Interviewer: How does the starting nanobody sit on its target, a CENP-V/GFA domain-containing protein from Pseudomonadota?

Target: MKDIRLVGGCACGAVRYQCVAEPALVAHCHCRDCQRASGAAMSTVFAVPRATLHRSGQTRTYATRGDSGNPVLRHFCGECGSPLFSEVAILPELQFIRVASLDDPAKVSPTMHIYCHSAQPWGRPLDGLPQFAKMPG

Starting binder: EVQLVESGGGLVQAGGSLRLSCAASGFTNPIFGSGWYRQAPGKQRVVVASIYMGGVKIYPDSVKGRFTISRDNAKNTVYLQMNSLKPEDTAVYYCAKFEFTERGFAKHWGQGTQVTVSS

The predicted pose of the binder on its target:
Amino acid sequence: MKDIRLVGGCACGAVRYQCVAEPALVAHCHCRDCQRASGAAMSTVFAVPRATLHRSGQTRTYATRGDSGNPVLRHFCGECGSPLFSEVAILPELQFIRVASLDDPAKVSPTMHIYCHSAQPWGRPLDGLPQFAKMPG
Amino acid sequence: EVQLVESGGGLVQAGGSLRLSCAASGFTNPIFGSGWYRQAPGKQRVVVASIYMGGVKIYPDSVKGRFTISRDNAKNTVYLQMNSLKPEDTAVYYCAKFEFTERGFAKHWGQGTQVTVSS
Repeated sequence: MKDIRLVGGCACGAVRYQCVAEPALVAHCHCRDCQRASGAAMSTVFAVPRATLHRSGQTRTYATRGDSGNPVLRHFCGECGSPLFSEVAILPELQFIRVASLDDPAKVSPTMHIYCHSAQPWGRPLDGLPQFAKMPG
Repeated sequence: EVQLVESGGGLVQAGGSLRLSCAASGFTNPIFGSGWYRQAPGKQRVVVASIYMGGVKIYPDSVKGRFTISRDNAKNTVYLQMNSLKPEDTAVYYCAKFEFTERGFAKHWGQGTQVTVSS
């Protein structure tokens, strides 16, 4: 077991967080919601136990649904717009956090790509990590 | 077809112990995590233990220190060790596994096993 200290926040500093935890997942997510939320080809996220997360400052939220219809609550900074957290209803004990919001994003290493059937042709994974979700031939 | 089969439930006196097992088969996608849930009559199903990739384990305060989740990847089996059982732990216990699918995270359930703790 290897807990690491993870600290981060939004671009303007209004929202800050820290936790000491071993991430349950570090992944590149290619789903359409992650593309829209990040404004990029995918979003890199990590998950920690929600109880380990300590944060200050107020976020704004946006409720949405994943492809399966499961509720997802996205958190972002209302001052600068930085996307920060997601809460997935079927995984209530976990907090998903955008890797890009870390002060030192290199402290985590993604191990996989998820939702790859939604990956755009110009944004497909090329790094050799395991890919999940069916891809056409 | 995905199948989860729980075993190890039964009747036990307060203060006693039980060990639940959940054997899994039929998964074609990677398993993000596994968990044990319980449901008392008339109540919602709630998580009592979960284990994720890399071995991270999470417990609610009501069972922390008494319940331990573990797994044997070679047997595709996840376990719940329940010690110092209380009558309040009486419920049907369900195994769950969280799968990455093309449509998102999917949760699969077993059929459940009854645990009854007598005073």

Designer: Its CDR2 lies against target A24, E93 and L94, its CDR3 covers I90, L91 and I114, and its CDR1 reaches L25 and F132. Numbering is sequential along each chain. The structures are modelled, so every binding effect is a prediction rather than a measurement.

Interviewer: The first step combines F32->L in CDR1 with G54->N in CDR2. The phenylalanine rests on target L25, L91 and L94, and the glycine grazes E22. Is the pair neutral for binding?

Designer: No, it is predicted to be highly beneficial, and becomes the running best. Binder N54 hydrogen-bonds to the target's P23 backbone and lies against A24, while L32 has no lasting contact. The new bond may anchor CDR2, but neither replacement can take the credit alone.

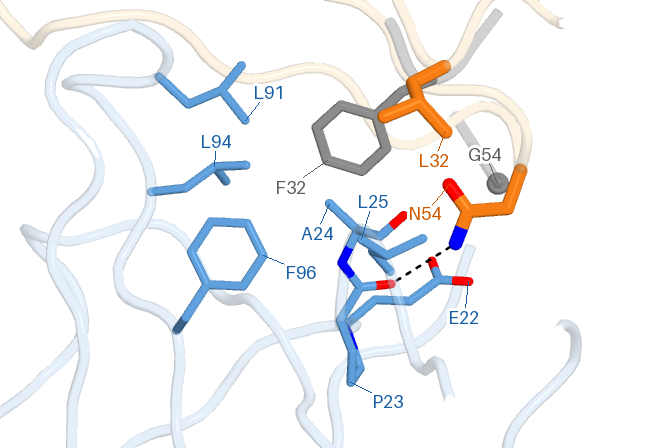
F32->L and G54->N near target P23, A24, L25 and L91, with old side chains gray, new ones orange and target residues blue. Dashes in these pictures mark polar contacts in a single prediction; the discussion ignores those that don't recur across predictions.

Interviewer: In CDR3, F105 lies against target I90 and L91, its backbone bonded to Y115. Is F105->L likely to make the binder stickier?

Designer: No, predicted binding is about unchanged, so the running best stays. Leucine keeps target L91, and binder F98 picks up target I90. A smaller hydrophobic side chain seems sufficient here.

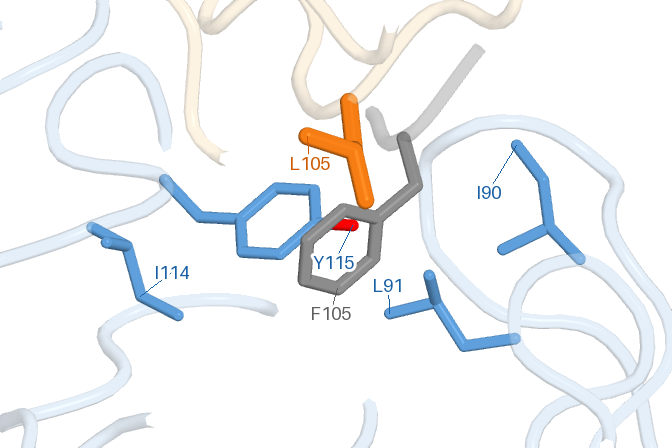
F105->L near target I90, L91, I114 and Y115.

Interviewer: Its neighbour G104 only brushes target Y115. How does G104->M change affinity?

Designer: It lowers predicted affinity, so glycine stays. The binder shifts, methionine merely skims target D67, V72 and Y115, and binder F100 leaves target F132. The loop may need glycine's small size or flexibility.

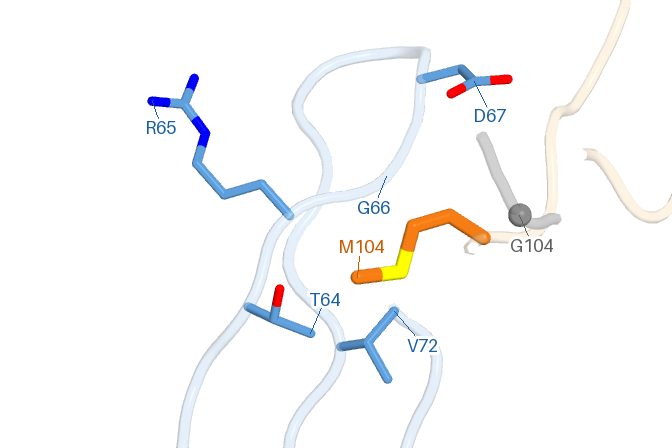
G104->M near target D67 and V72, with the old binder laid onto the new pose.

Interviewer: CDR2's V56 sits on target E22 and A24, and CDR3's A106 grazes target I90. Would V56->Y with A106->I leave binding unaffected?

Designer: No, binding is expected to drop sharply, and both are set aside. No reliable bound arrangement emerges, so new contacts can't be read. Both replacements add bulk, and either might crowd the interface.

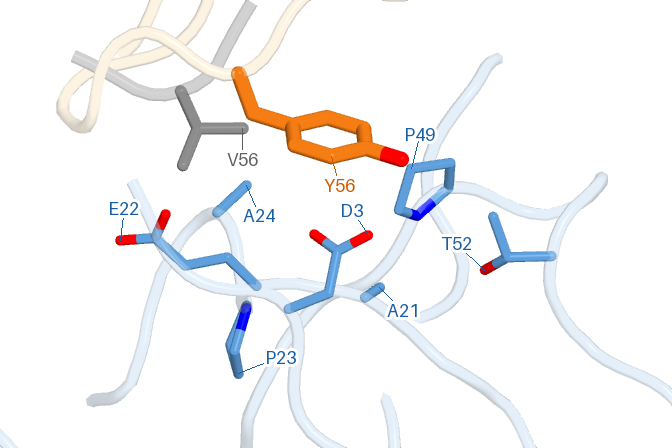
V56->Y near target E22, A24 and P49.

Interviewer: Binder N54 holds the target's P23 backbone and touches A24. Does the N54->S variant lose affinity?

Designer: Yes, computed affinity falls, so asparagine stays. Serine bonds to the backbones of target P23 and A24, so local contacts don't explain the loss. Farther away, binder K107 lets go of target I90, which may contribute, although other contacts form.

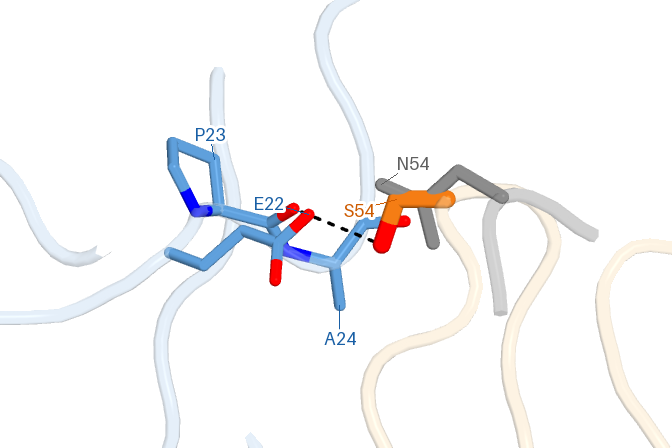
N54->S near target E22, P23 and A24.

Interviewer: CDR3's F98 presses on target L91. Is binding preserved with F98->V?

Designer: Preserved and improved, by prediction, making this the running best. Valine only brushes target I90 and L91, but binder L32 now reaches target L25 and L91, and binder F105's backbone bonds to target N70. Removing the ring may let the surrounding loops settle closer.

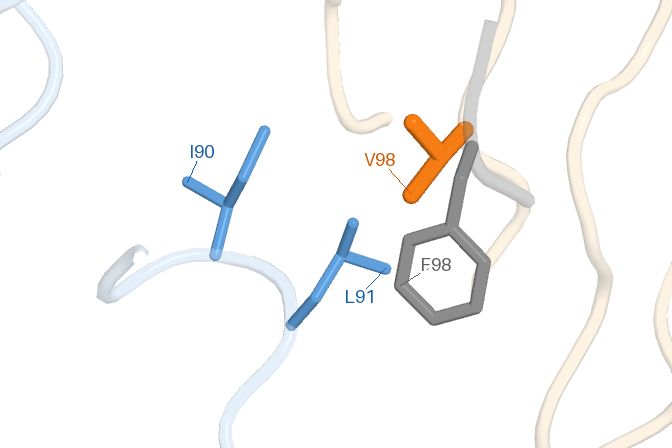
F98->V near target I90 and L91.

Interviewer: CDR1's P30 rests on target F132. Binder F105, besides that backbone bond, covers target I90, L91 and Y115. Is P30->N with F105->R a neutral change?

Designer: No, it is predicted to be very detrimental, and isn't kept. Asparagine bonds to the target's P136 backbone. Arginine keeps target N70 and I90 but loses L91 and Y115, and binder F100 leaves target M112 and F132. Lost hydrophobic packing is a plausible cause, though this step can't divide the blame.

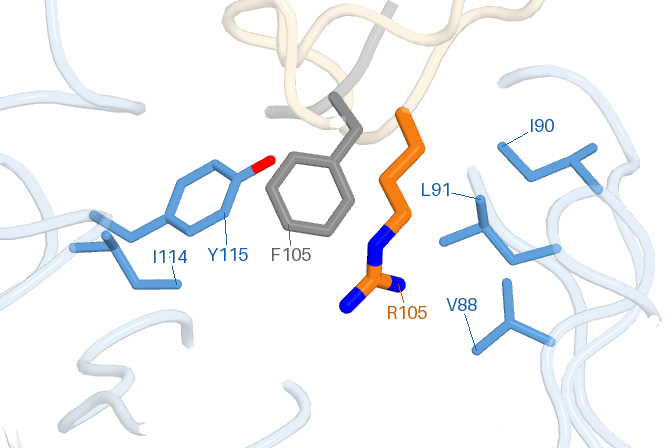
F105->R near target I90, L91 and Y115.

Interviewer: CDR2's I58 lies against target P49 and E93. Is I58->N likely to make the binder stickier?

Designer: No, it is modelled as far less sticky, so isoleucine stays. Asparagine still meets target P49, but target E93 loses its packing with binder positions 58 and 47 and its hydrogen bond from binder S50. Isoleucine's nonpolar bulk probably holds that glutamate in place for its partners.

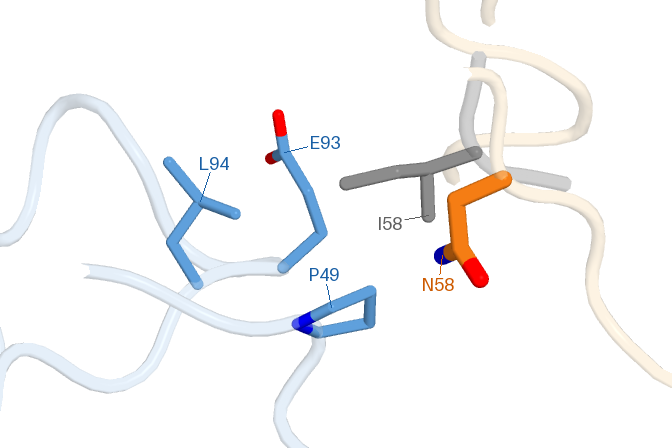
I58->N near target P49, E93 and L94.

Interviewer: M53, also in CDR2, lightly touches target M112 and F132. What does M53->T do to affinity?

Designer: It lowers the expected affinity, so methionine remains. Threonine makes no persistent contact, and is probably too short to reach this hydrophobic patch.

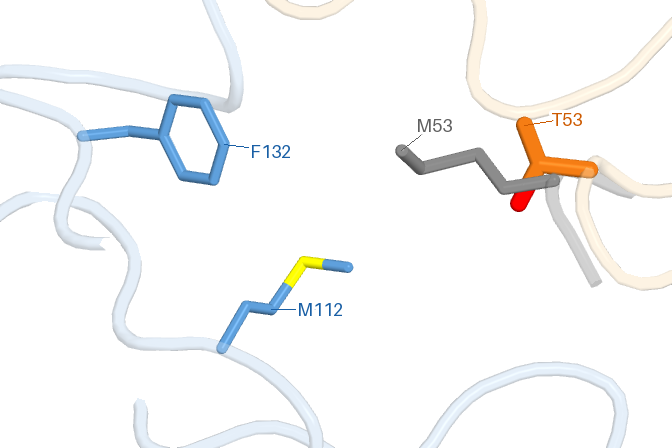
M53->T near target M112 and F132.

Interviewer: Back at binder V56, which sits on target E22 and A24, is it true that V56->N would leave binding unaffected?

Designer: No, predicted binding drops steeply, and valine stays. Asparagine bonds to the backbones of target E22 and P23 but gives up A24. Binder V47 also loses target E93, and binder Y52 loses target L91. The new bonds apparently can't repay the lost packing and the cost of stripping water from an amide.

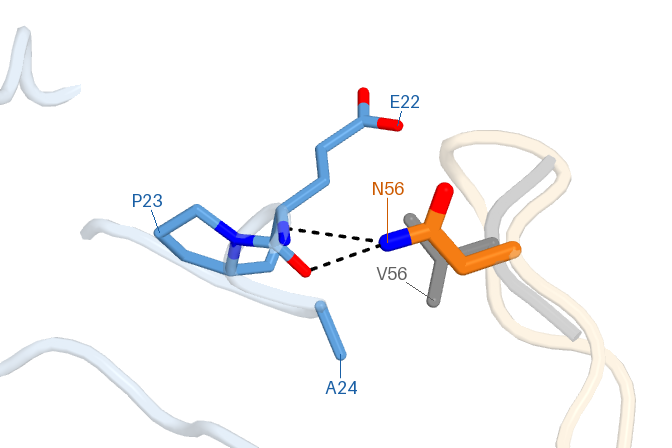
V56->N near target E22, P23 and A24.

Interviewer: CDR2's Y52 contacts target A24, L91 and L94 and hydrogen-bonds to E93, while CDR3's T101 skims target A133. Does a variant with Y52->N and T101->I lose affinity?

Designer: Yes, the predicted loss is large, and neither is kept. The model can't place the binder with confidence. Losing tyrosine's broad ring and hydroxyl is a reasonable suspect, but its effect isn't separated from that of T101->I.

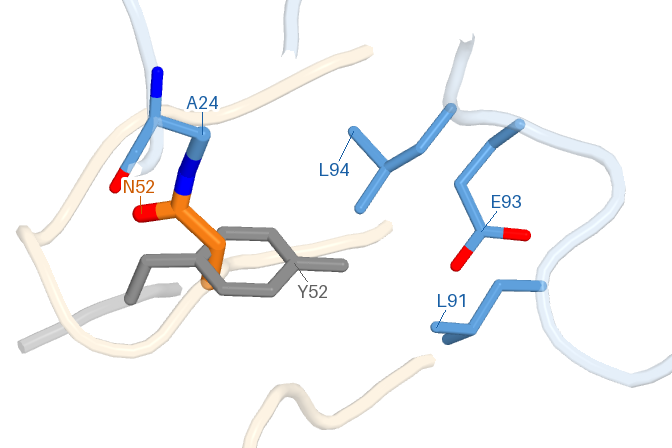
Y52->N near target A24, L91, E93 and L94.

Interviewer: CDR1's N29 has no stable contact with the target. Is binding preserved with N29->S?

Designer: Yes, computed binding is essentially preserved, and the running best is unchanged. Serine finds no regular partner either, which probably explains the indifference.

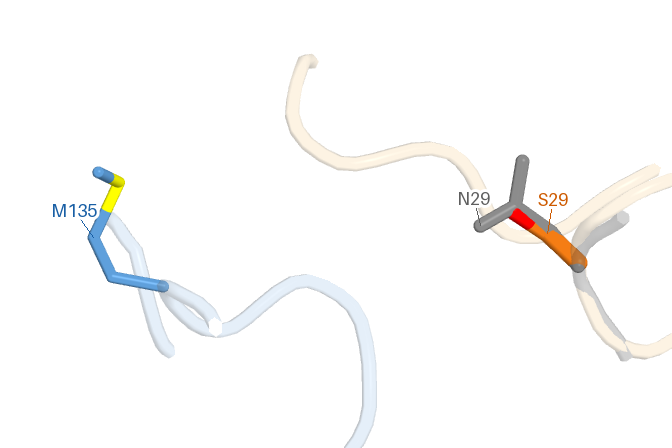
N29->S near target M135.

Interviewer: Binder F105 still covers target I90, L91 and Y115, with its backbone bonded to N70. Is F105->H neutral?

Designer: No, it is predicted to be strongly detrimental, so phenylalanine stays. Histidine's backbone bonds to target S68, N70 and Y115, and its side chain to Y115, yet both it and binder Y52 lose target L91. Leucine keeps that contact and is tolerated, whereas arginine loses it too. Covering it with something hydrophobic seems to matter more than having a ring.

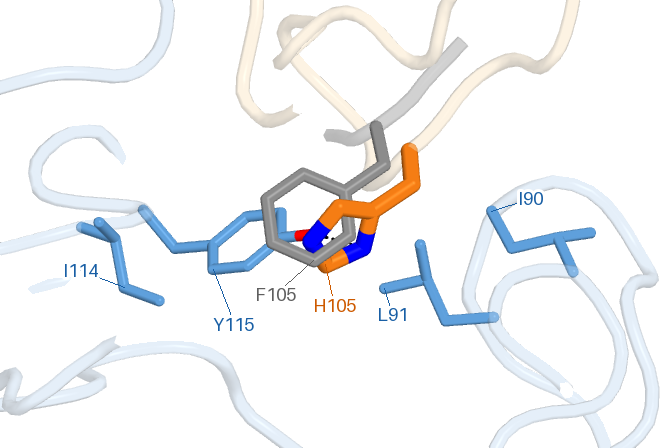
F105->H near target I90, L91 and Y115.

Interviewer: CDR1's G33 makes no sustained contact. Is G33->S likely to make the binder stickier?

Designer: Yes, it is predicted to be stickier, and becomes the running best. Serine just grazes target L91, and binder V98 now rests against that leucine, while binder L32 leaves target L25. Serine may steady the loop, being less flexible than glycine, but the contacts explain little.

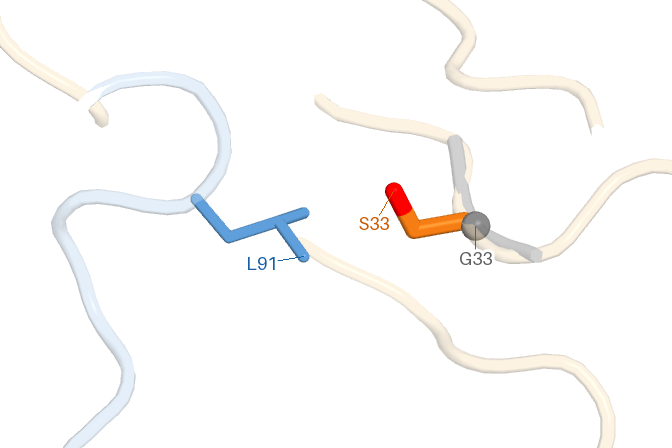
G33->S near target L91.

Interviewer: Binder V56 remains on target E22 and A24. How does V56->I change affinity?

Designer: It lowers modelled affinity, so valine is retained. Isoleucine keeps target E22 but loses A24, as asparagine does. Hydrophobicity alone appears insufficient, and a close fit for valine would agree with the tyrosine-containing variant too.

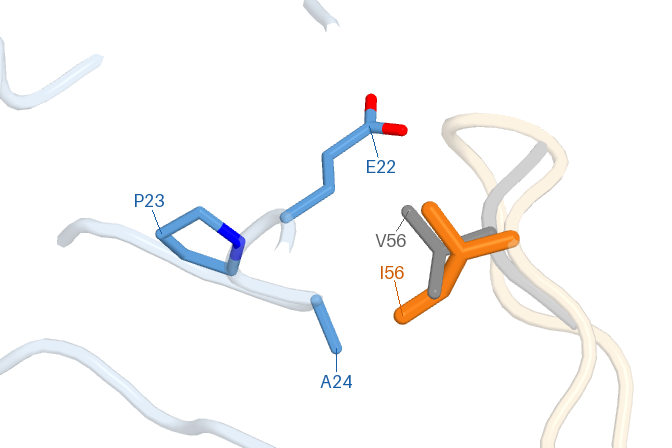
V56->I near target E22, P23 and A24.

Interviewer: Which design ranks highest overall?

Designer: The one carrying F32->L, G33->S, G54->N and F98->V. It is predicted to bind far better than the start, with a confidently modelled interface.

Final binder: EVQLVESGGGLVQAGGSLRLSCAASGFTNPILSSGWYRQAPGKQRVVVASIYMNGVKIYPDSVKGRFTISRDNAKNTVYLQMNSLKPEDTAVYYCAKVEFTERGFAKHWGQGTQVTVSS

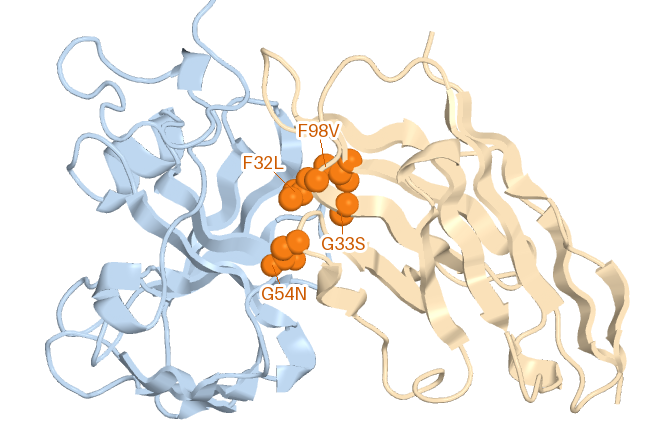
The final complex, with the target pale blue, the binder pale orange and side chains that differ from the start as orange spheres.

Interviewer: So what does this target want from a binder?

Designer: The predictions favor hydrophobic cover around target I90 and L91. Binder F105 supplies it, with leucine tolerated there, while L32, Y52 and V98 also gather on target L91. Nearby on the binder, valine is preferred to phenylalanine at 98, and serine to glycine at 33.

Around target E93, they favor hydrogen bonds from binder S50 and Y52, supported by nonpolar I58. Along target E22 to A24, they favor asparagine at binder position 54 to bond with the backbone, and compact valine at 56. Binder M53 and G104 are also worth keeping, while position 29 accepts serine.

They disfavor extra bulk at binder positions 56 and 104, and polar side chains at 56, 58 and 105, even where these add hydrogen bonds.